# Mutating a minibinder against a DUF7426 family protein

The target was a DUF7426 family protein from Corynebacterium, or possibly one domain of it.

Target sequence: MANLGELYDFLTPEDISLTINGVEYKIEPSADVVLRFIADYNSLETFDDTDIAKISAPLVGSEWTEKDGFTGGLPEEMKQAGVPEGVIARVVVTAMLFYKFDEQTATDYYQHGDLGKALKDWNQRMEKAVTEAFEETA

Starting binder: SGVQETLQSFVRKLAKATTPEEAQEVLREIIRYFEENAPLLADQKEVYRDFVEAVREADPNDVEAMKKIVLDFVKRFNANEARRLLRVFQ

Folding the sequences together gives this model.
Amino acid sequence: MANLGELYDFLTPEDISLTINGVEYKIEPSADVVLRFIADYNSLETFDDTDIAKISAPLVGSEWTEKDGFTGGLPEEMKQAGVPEGVIARVVVTAMLFYKFDEQTATDYYQHGDLGKALKDWNQRMEKAVTEAFEETA
Amino acid sequence: SGVQETLQSFVRKLAKATTPEEAQEVLREIIRYFEENAPLLADQKEVYRDFVEAVREADPNDVEAMKKIVLDFVKRFNANEARRLLRVFQ
Repeated sequence: MANLGELYDFLTPEDISLTINGVEYKIEPSADVVLRFIADYNSLETFDDTDIAKISAPLVGSEWTEKDGFTGGLPEEMKQAGVPEGVIARVVVTAMLFYKFDEQTATDYYQHGDLGKALKDWNQRMEKAVTEAFEETA
Repeated sequence: SGVQETLQSFVRKLAKATTPEEAQEVLREIIRYFEENAPLLADQKEVYRDFVEAVREADPNDVEAMKKIVLDFVKRFNANEARRLLRVFQ
């Protein structure tokens, strides 16, 4: 009898939990939604904040249009709880950073609001990882 | 998933290459990956062109040169990806 171990140690979809005014929100996109987001992000030759909002909204169960902004999903729950539109946008960008870049980048941005620093620090971590891969294997 | 994880996978595979043939195969895999996923080169055309030129000029028997070419490419690609996103939110 072989014990293959706990599957979720190897195959866990990443979720995000955050708290605003004492209310906990969870960002729980399905794998299909995350894969579609990655494909959409990578398919854009150039993009602006409108494009980013549109492709990122599904990560939070939402849809974005220029007319109505974010509708449905987590942003709708946040609106109904009185969360300002700017904070909702910060949450959506946090989700985008989490799935496109990494958890630390999303966390840094969410907590400090400084996208430039979060991305600079991300780039430094990627350089370190690449350099270490070559140094470790000699 | 994502281009970053794929690039890191290529870097790890190249770091473990022990023969010129193994290193050359990794370089071909990188080129094939971006040929099959051309949108990933949005705003990356100069970085990618420099990479392809470096691959063509490299000594095919020099594993360390091939490693350096990929290291430079990945570093420039990542730096430019960060700048590309920052332009959106300036």

Every structure here was computed, and every effect reflects how a model rated the predicted interface, not a measurement.

## Helices 4 and 1

The first mutant, L85→K, changed a leucine on binder helix 4 that lay against target M96, F101 and L119. Predicted affinity was far lower than for the starting binder, which remained the template, the best design so far. The mutant could not be placed reliably on the target, probably because this hydrophobic patch would bury the lysine's charge.

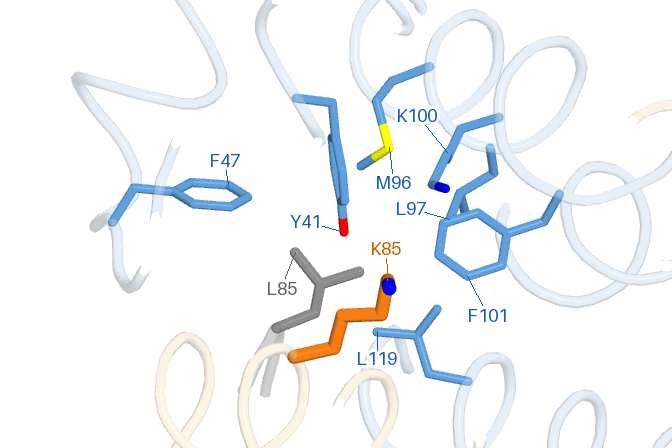
L85→K, with the old side chain gray, the new one orange and target residues, including M96, F101 and L119, blue. Dashes in these pictures mark polar contacts in a single prediction; the discussion ignores those that don't recur across predictions.

On helix 1, A15→L replaced an alanine that touched target F134 and T137 and hydrogen-bonded to the latter through its backbone. The mutant came out far behind in the prediction. Its binding mode was uncertain, but leucine may have been too bulky for so close an approach.

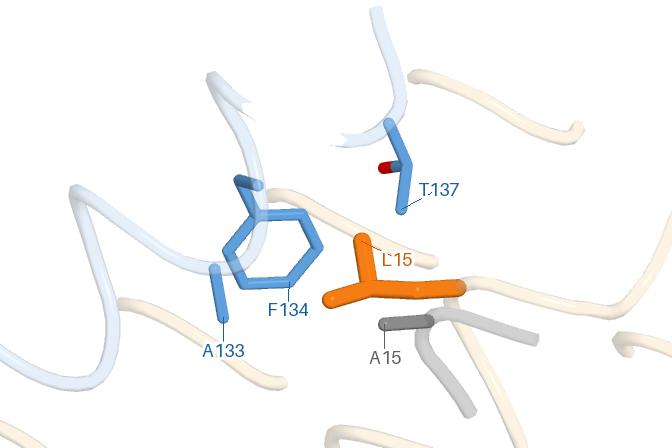
A15→L beside target A133, F134 and T137.

A15→T put threonine at the same spot by target F134 and T137. It too was predicted to bind much more weakly, with no dependable arrangement of the complex. Even a modest, branched side chain seemed too much here.

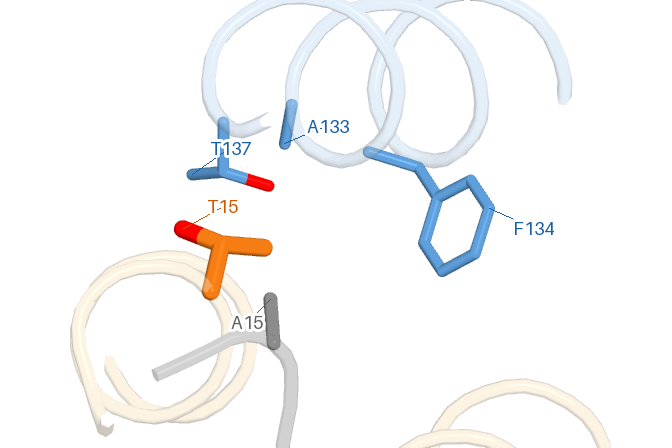
A15→T beside target A133, F134 and T137.

## The binder loop and the end of helix 4

P39→E altered a loop proline that only grazed target N42 and S43. Predicted affinity was much higher, and this mutant became the template. The glutamate merely brushed target N42, but binder D43 gained a backbone hydrogen bond to target E45, although their negative charges also drew close. Removing the rigid proline may have let the loop settle against the target.

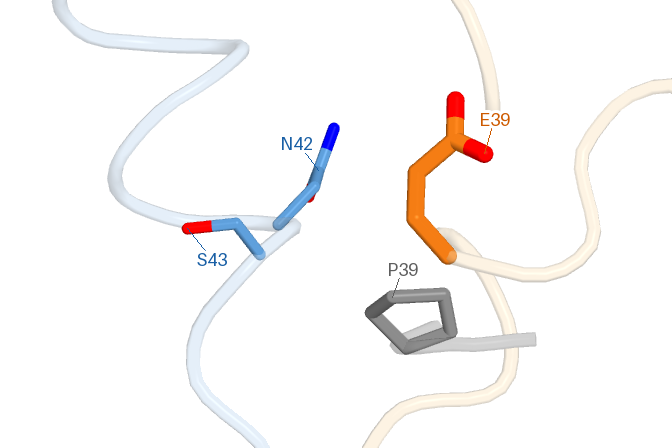
P39→E near target N42 and S43.

Near the end of helix 4, V88→M lengthened a side chain nestled against target F47, D48, D49 and I52. The mutant was predicted to bind far worse than the new template. Methionine kept those neighbors, but binder D43 and R84 lost their hydrogen bonds to target E45, suggesting that the extra bulk displaced the target's loop.

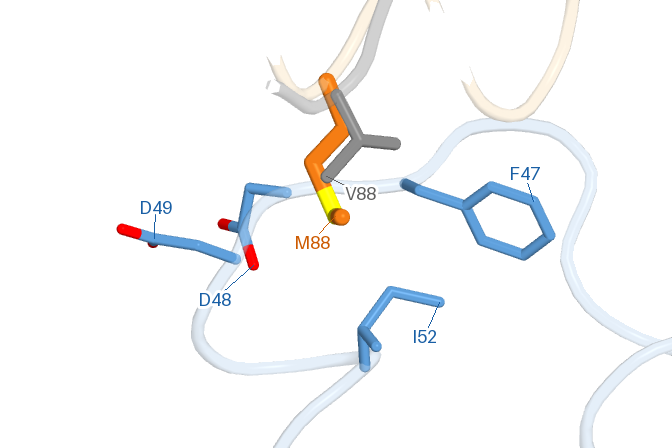
V88→M among target F47, D48, D49 and I52.

V88→K put a positive charge where the valine met the acidic target residues D48 and D49. It came out behind in the prediction. Lysine retained target F47 and D48 but lost D49 and I52 and formed no salt bridge, so it apparently gave up packing for little return.

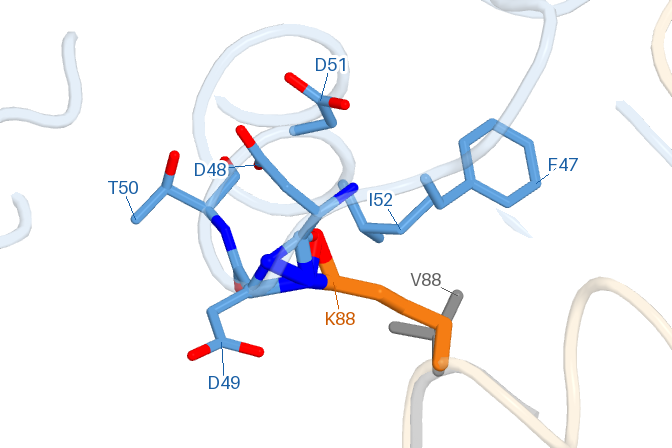
V88→K with target F47, D48, D49 and I52.

E81→N removed a helix 4 glutamate that formed a salt bridge with target K100 and leaned on F101. Predicted binding was much weaker. Asparagine still touched F101, but the salt bridge vanished, as did hydrogen bonds from binder Q8 to target A129 and binder D43 to target E45. Lost charge, shorter reach or both could have been responsible.

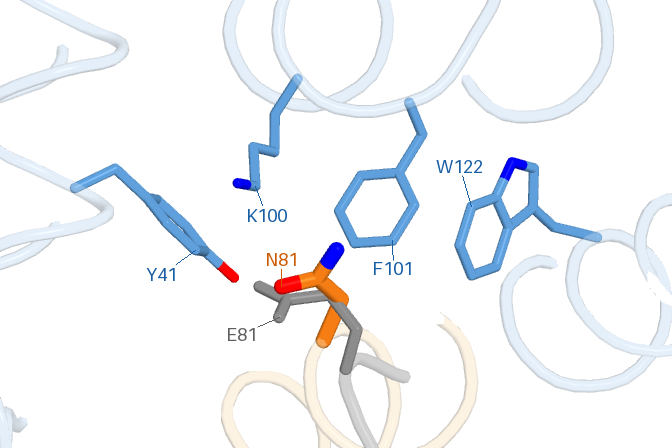
E81→N near target Y41, K100, F101 and W122.

In the binder loop, A42→M enlarged an alanine in faint contact with target N42, L44 and E45. The mutant fell far behind in the prediction. Methionine rested on target L44 and E45, yet the neighboring binder D43 lost its backbone hydrogen bond. The added packing perhaps came at the expense of the loop's position.

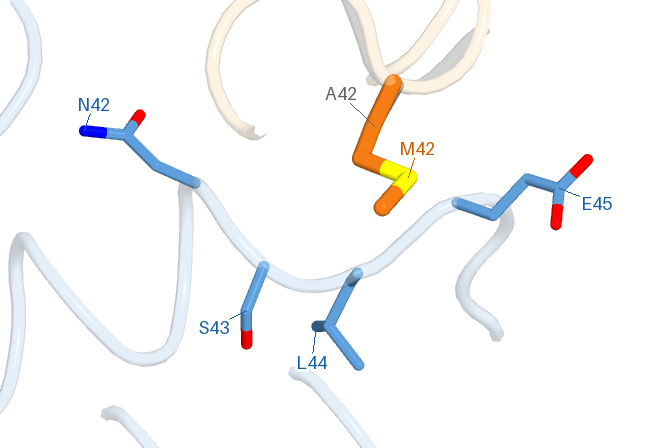
A42→M beside target N42, S43, L44 and E45.

V88→R swapped the valine facing target F47, D48, D49 and I52 for arginine. Predicted affinity was lower. Arginine hydrogen-bonded to the backbone of target D48 and D49 and formed a salt bridge with D49, but it left I52, and binder F89 parted from target V93. The polar gains apparently did not repay the disturbed hydrophobic packing.

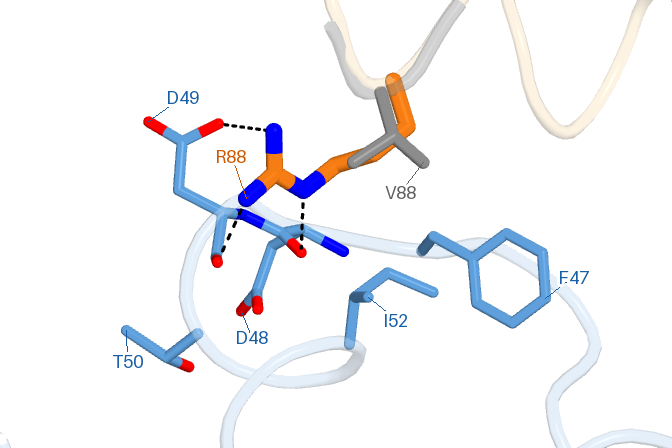
V88→R with target F47, D48, D49 and I52.

## Nonpolar contacts along the helices

L86→A shortened a helix 4 leucine that, in this template, covered target G116. The mutant was predicted to bind more weakly. Alanine hardly reached target G116 and L119. Glycine leaves a hollow on a helix surface, which leucine probably filled better.

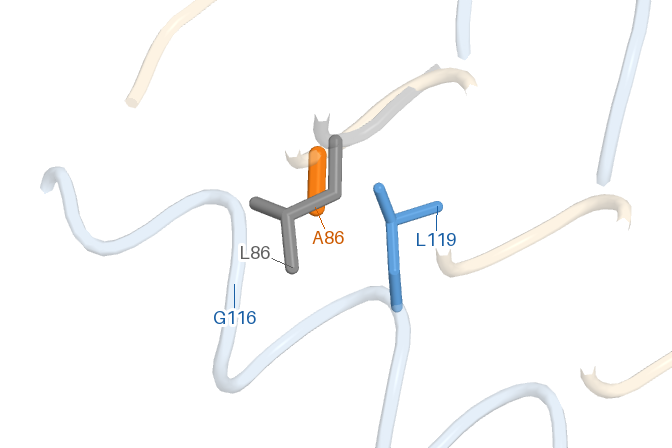
L86→A opposite target G116 and L119.

On helix 1, L14→R replaced a leucine that sat against target F134. Predicted affinity was far lower, and the modelled complex was too uncertain to read contacts from. Arginine may have disrupted nonpolar packing around the ring or within the binder itself.

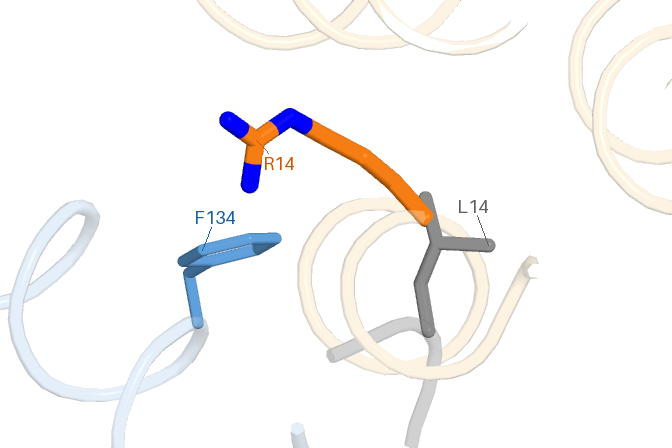
L14→R next to target F134.

F89→I exchanged the ring at the tip of helix 4, which touched target V93 and L115, for a smaller, branched side chain. This mutant was predicted to bind worse. Isoleucine held only L115, presumably lacking the reach to span both.

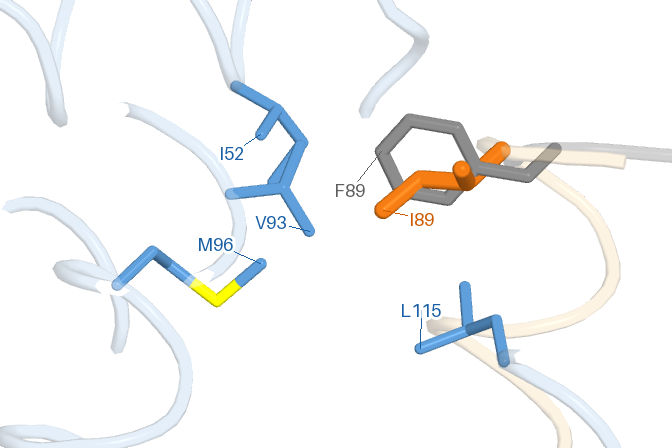
F89→I among target I52, V93, M96 and L115.

V88→A trimmed the valine lying against target F47, D48, D49 and I52. It was predicted to bind more tightly and became the template, now P39→E/V88→A. Alanine kept target F47 and D48, and its backbone hydrogen-bonded to that of D49. Binder L85 also reached target I52, and binder F89 met target D49. A small residue probably let the helix sit closer, consistent with the lower predicted affinity of methionine, lysine and arginine here.

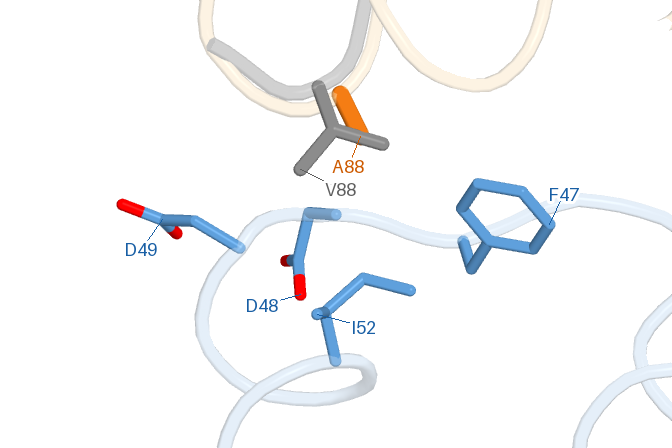
V88→A among target F47, D48, D49 and I52.

## Around target Y41 and E45

A42→P stiffened the binder loop at the alanine that skimmed target N42, L44 and E45. It came out behind the template in the prediction. Proline settled on target N42, while the distant binder Q8 lost its hold on target A129. A constrained loop may have shifted the binder, though the contacts gave no clear explanation.

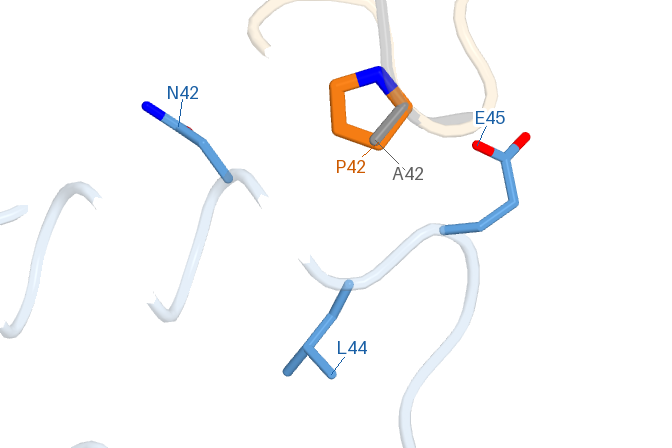
A42→P near target N42, L44 and E45.

R84→L replaced a helix 4 arginine that hydrogen-bonded to the backbone of target L44 and E45 and lay on F47. Predicted affinity was much lower. Leucine preserved the F47 contact, but its side chain cannot donate hydrogen bonds, and binder D43 also lost its bond to target E45. Arginine likely helped hold the target's loop in place.

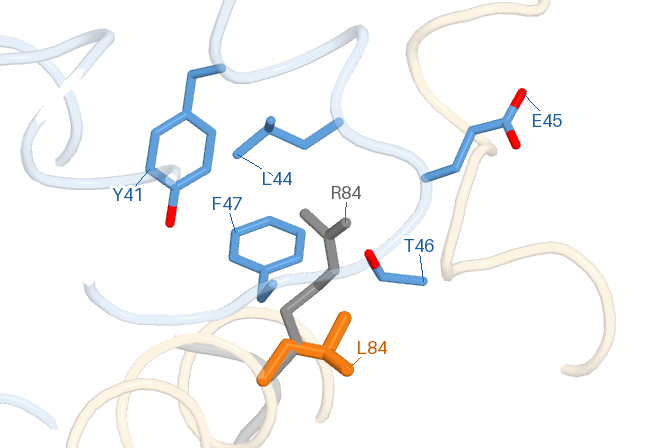
R84→L beside target L44, E45 and F47.

E81→D kept the charge but shortened the glutamate that paired with target K100 and touched F101. The mutant was predicted to bind far worse. Aspartate maintained the salt bridge and added a hydrogen bond to target Y41, but lost F101, and the hydrogen bonds of binder Q8 and D43 disappeared, as they had with asparagine. Together, the two mutations suggested that glutamate's length mattered and charge alone was not enough.

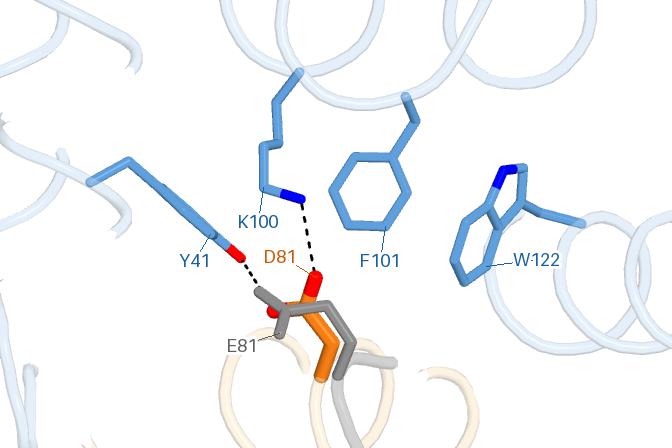
E81→D near target Y41, K100, F101 and W122.

D43→G removed a loop aspartate whose backbone bonded to target E45 while its charge sat near that same acid. The mutant came out ahead in the prediction and became the template. Glycine kept the backbone bond, and binder K45 now touched target E45. Elsewhere, binder L85 reached target F47, and binder E81 traded its salt bridge with target K100 for a hydrogen bond to target Y41. Relief of charge repulsion was the likely reason, perhaps helped by glycine's flexibility.

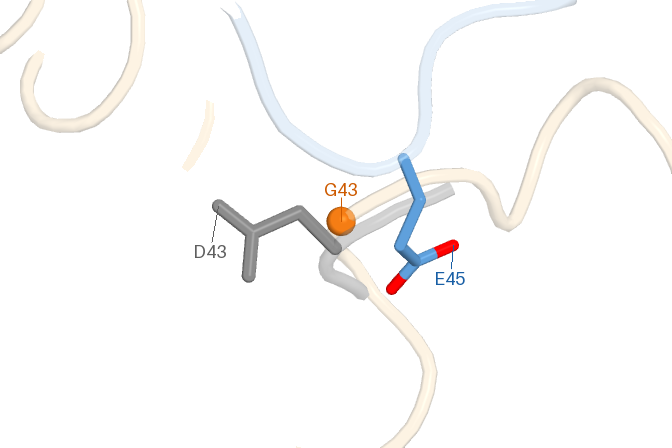
D43→G next to target E45.

## The whole interface

The best design was P39→E/D43→G/V88→A, with a confidently modelled interface and far higher predicted affinity than the starting binder.

Final binder: SGVQETLQSFVRKLAKATTPEEAQEVLREIIRYFEENAELLAGQKEVYRDFVEAVREADPNDVEAMKKIVLDFVKRFNANEARRLLRAFQ

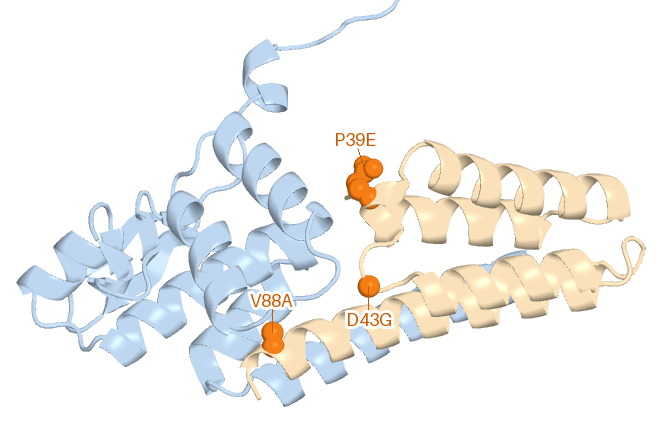
The final complex, with the target pale blue, the binder pale orange and the side chains that differ from the start as orange spheres.

The predictions favored a binder whose helix 4 offered hydrophobic side chains of the right size: L85 against target M96, F101 and L119, L86 over target G116, and F89 spanning target V93 and L115. Long polar residues served beside them, with E81 reaching target F101 and R84 bonding to the target's loop backbone. On helix 1, near target F134, leucine was preferred at position 14 and alanine at 15.

Facing the target's loop, the predictions favored alanine at binder positions 42 and 88, glycine at 43 and glutamate over proline at 39. They disfavored positive charge at 14 or 85, extra bulk at 15, 42 or 88, smaller side chains at 81, 84, 86 or 89, and an acid at 43, next to target E45.